# Side-chain variants of a minibinder against a PBP family phospholipid-binding protein

A surface made of prolines and exposed hydrophobic side chains poses a problem of recognition. It offers plenty of nonpolar area to bury, but few side chains that can orient a partner through hydrogen bonds or charge. The site considered here, on a PBP family phospholipid-binding protein, is of this kind, and its partner is a helical minibinder of 94 residues.

Target sequence: MDLTRPVPPDPYSMLPEVGSFTLTSTDLTDGAPIDPRFTMDGENLSPQLAWSGFPDGTRSFVVSCYDPDAPTPSGYWHWTLVDVPATVTGLATGAATTTGPTDPDLPDGSFQVTGDGGTTGYEGAGPPPGDRPHRYVYAVHALDVDHLPVDESASPTAVAFNAVFHTLARATLTGTYARPAES

Starting binder sequence: ESKEERKARYAKIHDELERLVEEMFEEGKISDEEYWQMILILDFLKVFFDGEPTEEAFRAMAMAILQFLGGLPFAFNFTLDFLKEHGLDFEKYL

Here is the predicted structure of the unmutated complex.
Amino acid sequence: MDLTRPVPPDPYSMLPEVGSFTLTSTDLTDGAPIDPRFTMDGENLSPQLAWSGFPDGTRSFVVSCYDPDAPTPSGYWHWTLVDVPATVTGLATGAATTTGPTDPDLPDGSFQVTGDGGTTGYEGAGPPPGDRPHRYVYAVHALDVDHLPVDESASPTAVAFNAVFHTLARATLTGTYARPAES
Amino acid sequence: ESKEERKARYAKIHDELERLVEEMFEEGKISDEEYWQMILILDFLKVFFDGEPTEEAFRAMAMAILQFLGGLPFAFNFTLDFLKEHGLDFEKYL
Repeated sequence: MDLTRPVPPDPYSMLPEVGSFTLTSTDLTDGAPIDPRFTMDGENLSPQLAWSGFPDGTRSFVVSCYDPDAPTPSGYWHWTLVDVPATVTGLATGAATTTGPTDPDLPDGSFQVTGDGGTTGYEGAGPPPGDRPHRYVYAVHALDVDHLPVDESASPTAVAFNAVFHTLARATLTGTYARPAES
Repeated sequence: ESKEERKARYAKIHDELERLVEEMFEEGKISDEEYWQMILILDFLKVFFDGEPTEEAFRAMAMAILQFLGGLPFAFNFTLDFLKEHGLDFEKYL
């Protein structure tokens, strides 16, 4: 299959400018390949994330993983976690399972929505074999509201649309992943 | 017009705009920046179409069109004109 198509820009470079802050991981290195543990080819664990330096007016966060390189015009949402309280500044390795909108290892009051692959929770990288490396953009959006006007039935796009109107700052960390061509 | 008929009509509007955007890009009539911003607007339009067509929803969508396409005159005017021709006048909220 020929997967040739234009290379999309960084997904957040084309949005209105907002503040920035720091997002780090013990499991990911920005710009580097993602360890298979955090992909569909391994344990499908959500990576550890930690963030700091967000604006004082922050009341909640949205945490997400988005693949702009998916062979669709709209990309592919792998993970969207909504209404993370402002007192929470990180998630442990594997905190986001696929057991539904909530989990004991996720912050109280937060919920996951169903991503583009039909998983409610973290769906790790699984790009088409032989395609160019895909970017997996992990992002934390600092919002000026306690809760977005969405619930667990919202699509990731609906979450993103509503978040646009409340975003004070954004932090990103990008990993890459590729699968070898099938023989 | 029933809610179901409205949603079906909206789906056709979305699909036709998407087709035109893809065609213009393939023909080299719009830049990469215009293409990707119009794809984003198409995604937001789907959210608008899945909700109730309240005045608040129209204002939010109009502001999204201005915010993301306002610096791209062709994409901005083409999108507003196309939607207006299909009964969706976002321009009046700008």

On the target, the site comprises a proline-rich stretch from P6 to P16 that includes M14 and L15, a loop carrying P73 and S74, and a helix presenting T157, A158, F161, V164 and F165. Helix 2 of the starting binder reaches all of these regions, with W36 and Q37 at the proline-rich stretch, I39 and D43 at the loop, and F44 and V47 at the target helix. On helix 3, binder A60 meets target F165, while binder Q67 and F68 lie by target P16. Helix 1 contributes F25, which rests against target P6.

All structures here are predicted, and each effect comes from a computed assessment of the interface, not from measurement. Each variant carries one swap in the binder and is compared with the incumbent, the best design up to that point.

## The surfaces around target M14 and F165

According to the prediction, the Q37K variant binds the target far better than the starting design. On binder helix 2, Q37 lies against target M14 and forms a hydrogen bond to its backbone. Lysine gives up that bond but stays against M14, a contact that suits its long aliphatic stem. Elsewhere, binder W36 gains contact with target P73, and binder F44 with target T157. The benefit may therefore come from a better seating of helix 2 as a whole, since the local contacts alone do not explain it. Q37K is carried forward in the new incumbent.

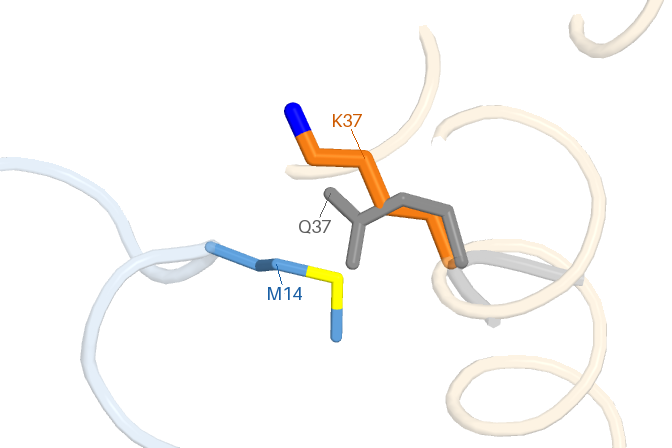
Binder swap Q37K beside target M14, with the old side chain in gray, the new one in orange and the target's residues in blue. These views use one predicted model apiece and draw its polar contacts as dashes; the text follows the consensus of the predictions, so the two can differ.

Due to A60F, the modelled interaction is severely undermined. In the incumbent, the methyl group of A60 on helix 3 sits against target F165. Phenylalanine extends to target F161 and V164 as well, and binder M61, M63 and Q67 pick up contacts on the same target helix. However, binder W36 loses target P73 and binder F44 loses target V164. The ring plausibly acts as a wedge, adding contact along helix 3 at the expense of the fit of helix 2.

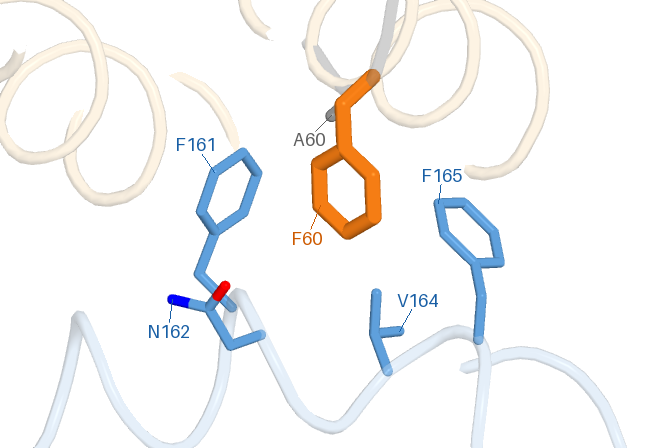
Binder swap A60F with target F161, N162, V164 and F165.

In terms of predicted binding, A60G is a large step backward from the incumbent. Glycine removes the methyl group that meets target F165, and the variant cannot be placed reliably on the target, so its contacts are unknown. Glycine also tends to destabilize helices, which may add to the cost. Together with the phenylalanine result, this suggests that position 60 needs a side chain, but a small one, and alanine stays.

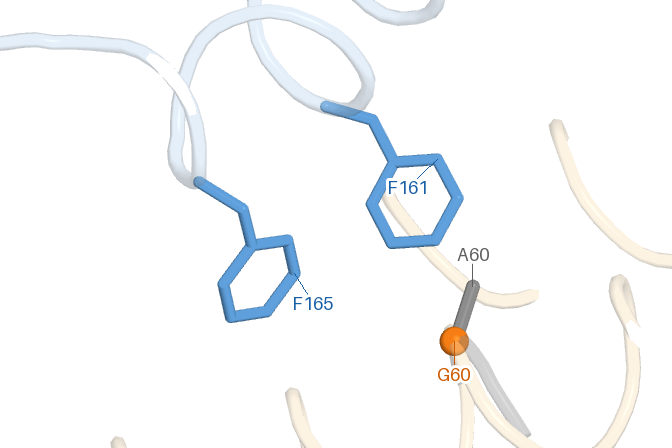
Binder swap A60G facing target F161 and F165.

In our computational screen, W36F is predicted to weaken binding greatly. W36 on helix 2 spans target P8, P9, M14 and P73, linking the proline-rich stretch to the neighboring loop. Proline rings stack well on aromatic faces, and tryptophan offers the broadest such face. With phenylalanine the prediction yields no dependable arrangement of the complex, perhaps because the smaller ring cannot cover the same span.

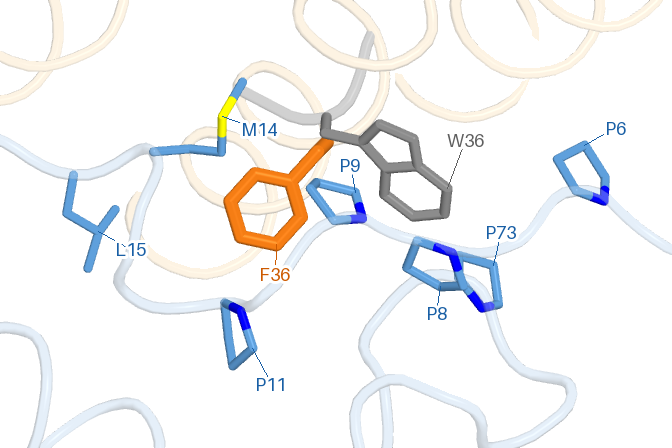
Binder swap W36F among target P6, P8, P9, P11, M14, L15 and P73.

## The central turns of binder helix 2

According to the prediction, the F44G variant binds the target far worse than the incumbent. The F44 ring lies along the target helix at T157, F161 and V164, where it can bury nonpolar surface. With glycine, the binder's position on the target becomes uncertain. Loss of that burial is a likely cause, possibly compounded by a more flexible helix 2.

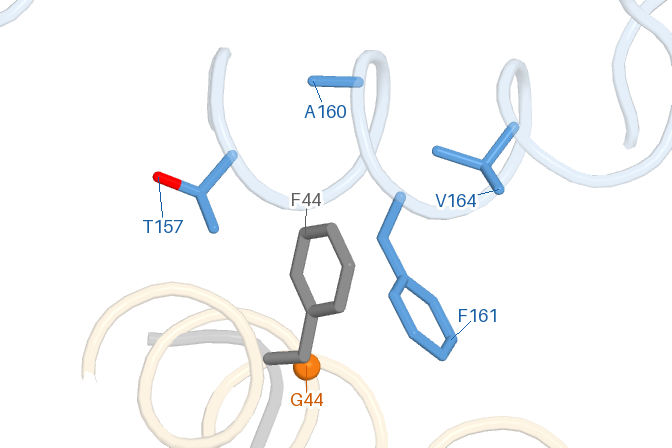
Binder swap F44G opposite target T157, A160, F161 and V164.

Due to I39M, the predicted interaction is strongly undermined. Both isoleucine and methionine touch target P73, so the direct contact survives, but binder W36 no longer reaches that proline. One reading is that the compact, branched isoleucine holds P73 where the tryptophan can share it, whereas the longer and more flexible methionine does not. The incumbent keeps I39.

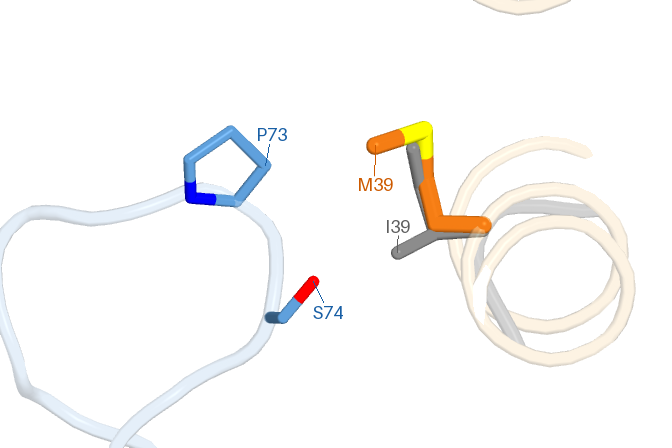
Binder swap I39M next to target P73 and S74.

In terms of computed binding, K37W is a major step backward from the incumbent. K37 runs alongside target M14, while the tryptophan variant has no trustworthy placement from which to read contacts. Glutamine and lysine, both slender and flexible, are accommodated here, so a rigid indole may simply be too bulky. A hydrophobic neighbor such as methionine does not guarantee room for a large ring.

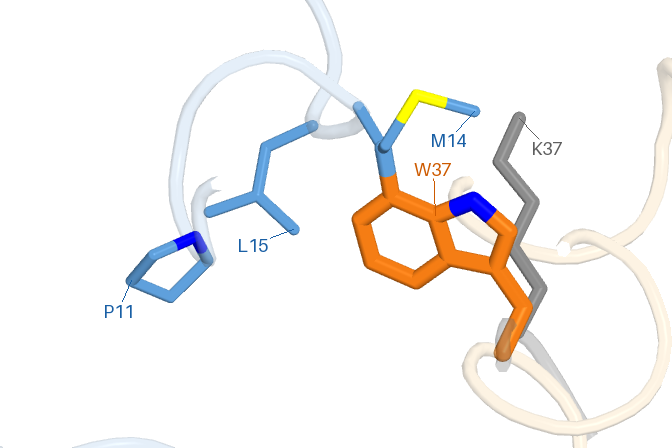
Binder swap K37W near target P11, M14 and L15.

In our computational screen, F44Y is predicted to strengthen binding. Tyrosine keeps an aromatic ring against target T157 and F161, although the contact that phenylalanine makes with target V164 drops away. Set beside the glycine result, this supports a need for the ring. The added hydroxyl may suit a partly exposed position near a threonine, but no new hydrogen bond to the target appears, and the contacts leave the gain unexplained. The incumbent now carries Q37K and F44Y.

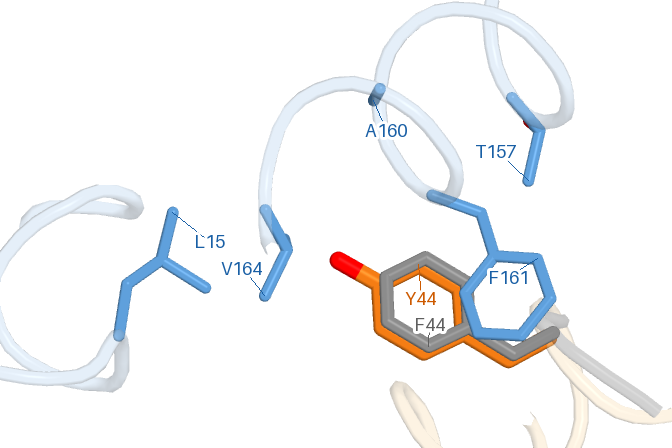
Binder swap F44Y with target L15, T157, A160, F161 and V164.

## The target's S74 loop and nearby prolines

According to the prediction, the D43V variant binds the target much worse than the incumbent. D43 on helix 2 forms a hydrogen bond with target S74, a directional link in a largely nonpolar interface. Valine rests against target S74 and T157, but its side chain cannot make that bond, and binder W36 also loses target P73. Nonpolar contact appears to be a poor substitute for the polar link to this loop.

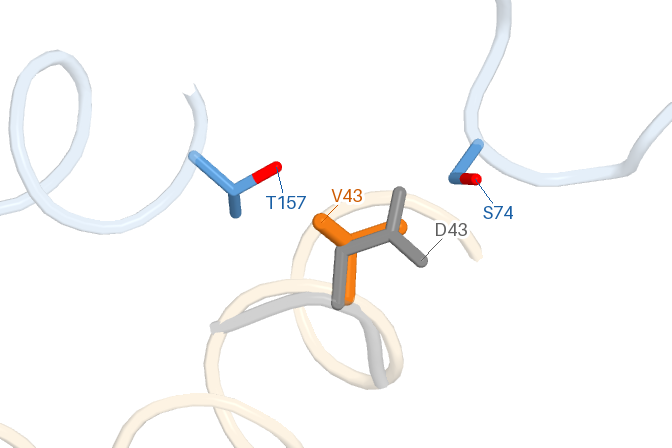
Binder swap D43V beside target S74 and T157.

Due to W36I, the computed interaction is heavily undermined. In the current incumbent, W36 touches target P6 in addition to P8, P9, M14 and P73. The isoleucine variant settles into no reliable binding geometry. Isoleucine is strongly hydrophobic but short and branched, which suggests that hydrophobicity alone cannot replace a wide, flat ring among these prolines.

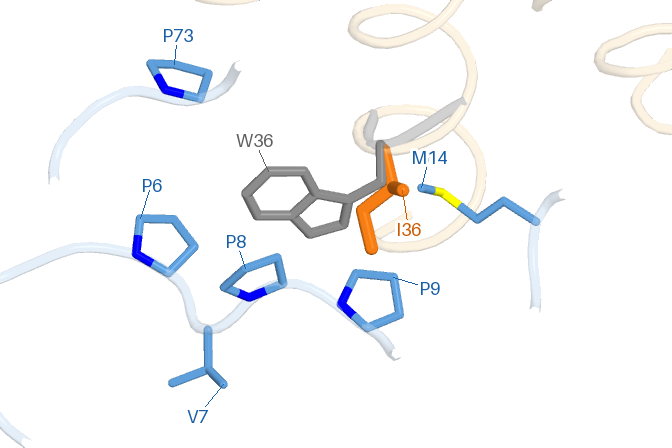
Binder swap W36I, with the variant laid onto the earlier design's pose, among target P6, V7, P8, P9, M14 and P73.

In terms of predicted binding, D43S is a step backward from the incumbent. Serine only grazes target S74 and T157, the aspartate's hydrogen bond to S74 is gone, and binder W36 again parts from target P73. The penalty is smaller than with valine, perhaps because a small polar group is easier to accommodate here. Even so, serine seems too short to replace the carboxylate, and D43 is retained.

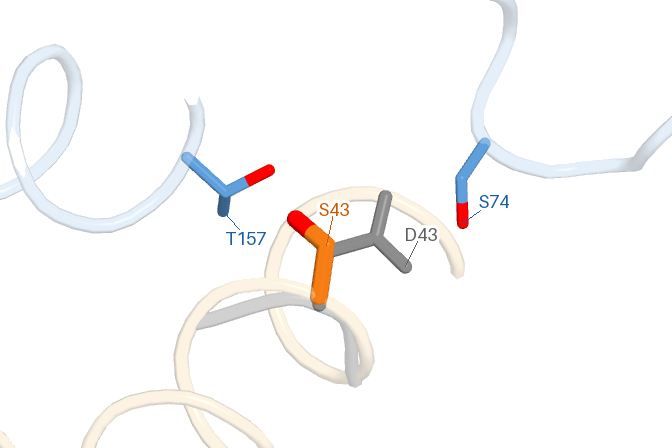
Binder swap D43S with target S74 and T157.

In our computational screen, W36F, now made in the incumbent that contains Y44, is predicted to weaken binding sharply. Tryptophan's reach from target P6, P8, P9 and M14 across to P73 gives way to a complex too uncertain to interpret. The tyrosine further along helix 2 evidently does not compensate for a smaller ring at position 36.

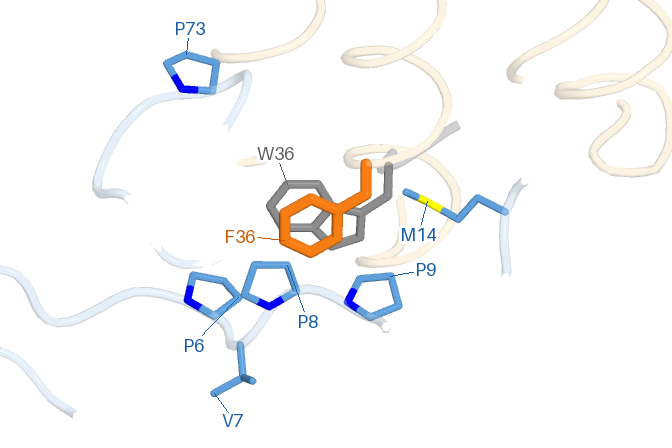
Binder swap W36F surrounded by target P6, V7, P8, P9, M14 and P73.

## Both ends of the target's proline-rich stretch

According to the prediction, the Q67M variant binds the target better than the incumbent. Q67 on helix 3 touches target P16. Methionine keeps that contact and extends to target V164 and F165, bridging the end of the proline-rich stretch and the target helix, while binder M63 also comes against F165. A thioether of similar length probably suits these nonpolar surroundings better than an amide, which is costly to bury without a hydrogen-bonding partner. Q67M joins Q37K and F44Y in the incumbent.

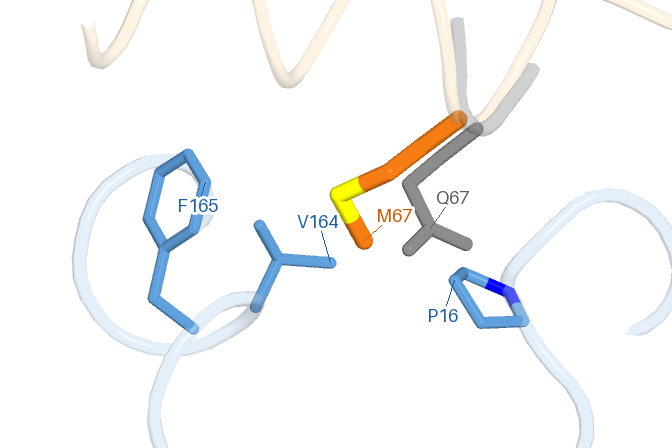
Binder swap Q67M with target P16, V164 and F165.

Due to W36L, the modelled interaction is greatly undermined. The tryptophan still covers target P6, P8, P9, M14 and P73 in the incumbent, whereas the leucine variant cannot be positioned with any certainty. Leucine favors helices more than isoleucine does, yet both fare poorly. This points to the missing indole surface, more than to helix stability, as the likely cause.

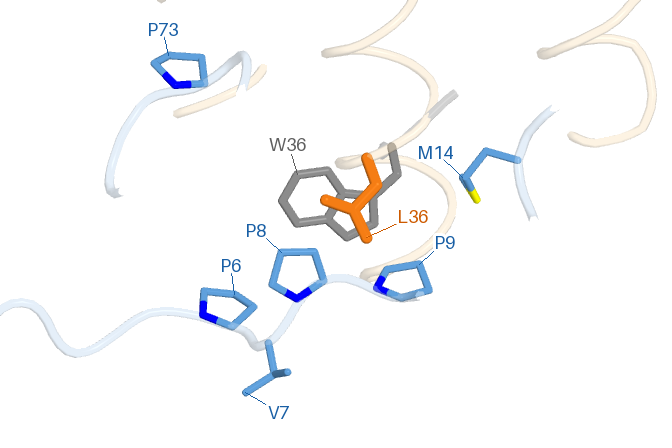
Binder swap W36L among target P6, V7, P8, P9, M14 and P73.

In terms of computed binding, W36F in the design that includes M67 is a large step backward from the incumbent. Here the complex is defined well enough to inspect. Phenylalanine retains target P8, P9 and M14 but misses P6 and P73, both of which tryptophan reaches. This supports the inference that a single ring covers the middle of the patch, while the fused rings of the indole are needed to reach its edges.

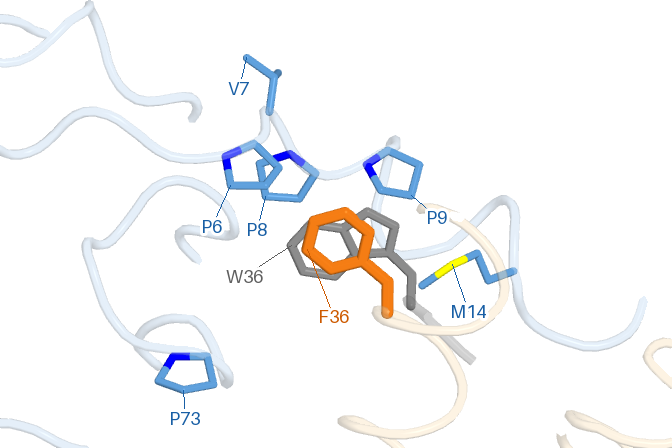
Binder swap W36F with target P6, V7, P8, P9, M14 and P73.

## Binder helix 3 and the surface of helix 1

In our computational screen, A64V is predicted to leave binding essentially unchanged. A64 on helix 3 only brushes target F161 and F165, and valine makes fuller contact with both. Binder Y44 gains target A160, and binder A60 and M61 gain target F161, but binder M67 loses target F165. These changes may offset each other, with valine occupying surface that the methionine would otherwise cover. The incumbent keeps A64.

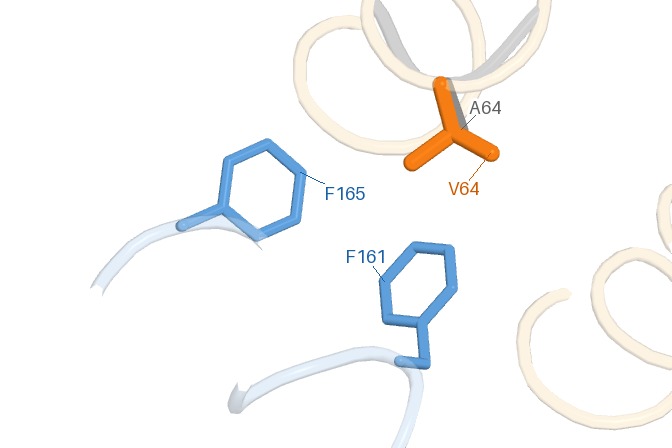
Binder swap A64V facing target F161 and F165.

According to the prediction, the D15E variant binds the target about as well as the incumbent. Neither aspartate nor glutamate at this helix 1 position makes a persistent contact with the target. The swap preserves the negative charge and adds only a methylene group away from the interface, which is consistent with a neutral result. It is not carried forward.

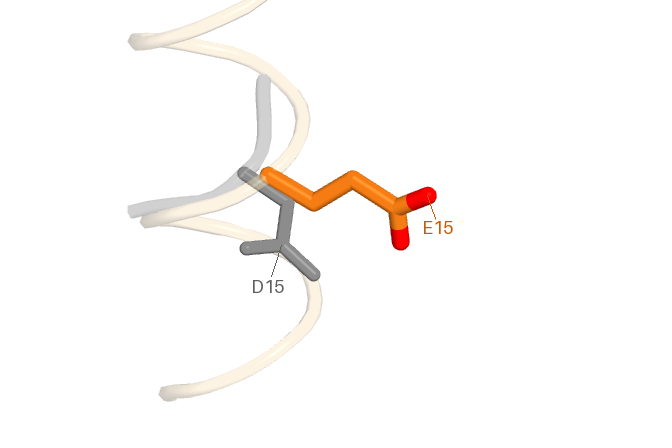
Binder swap D15E, with no target residue close enough to be drawn.

With M63W, the predicted interaction is largely undisturbed. M63 on helix 3 lies against target F165, and tryptophan meets the same residue without finding further partners. The position seems to have room for a larger side chain but little additional target surface for it to cover. M63 stays in place.

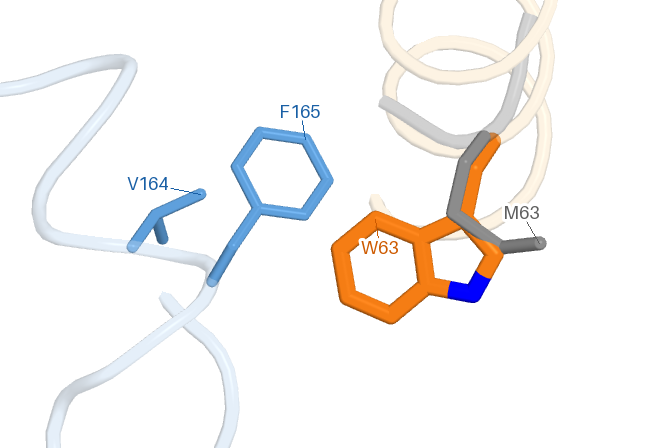
Binder swap M63W near target V164 and F165.

## The interface as a whole

The highest-ranked design of the series combines Q37K, F44Y and Q67M. It is predicted to bind far better than the starting design, and its interface is modelled with confidence.

Final binder sequence: ESKEERKARYAKIHDELERLVEEMFEEGKISDEEYWKMILILDYLKVFFDGEPTEEAFRAMAMAILMFLGGLPFAFNFTLDFLKEHGLDFEKYL

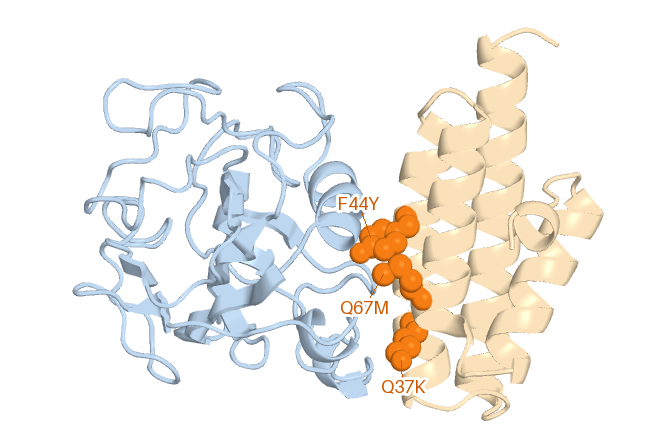
The whole final complex, with the target in pale blue, the binder in pale orange and the side chains that differ from the start (K37, Y44 and M67) as orange spheres.

On binder helix 2, the predictions favor tryptophan at position 36 to span the target's prolines and M14, with lysine preferred to glutamine at 37 and a branched isoleucine at 39 against target P73. They favor aspartate at 43 for its hydrogen bond to target S74, and an aromatic ring at 44, preferably tyrosine, against target T157 and F161. On helix 3, they favor alanine at 60 and a flexible, nonpolar methionine at 67 between target P16, V164 and F165. Binder F25, V47 and F68 supply further nonpolar contact, although no variant tests them, and positions 15, 63 and 64 tolerate the swaps examined without benefit.

The predictions argue against smaller side chains at binder position 36, bulky rings at 37 or 60, glycine at 44 or 60, methionine at 39 and loss of the hydrogen bond at 43. Several unfavorable swaps at other positions also separate binder W36 from target P73, which makes that contact a useful sign of how well helix 2 is seated. Overall, the predictions favor added nonpolar contact only where it leaves that seating intact.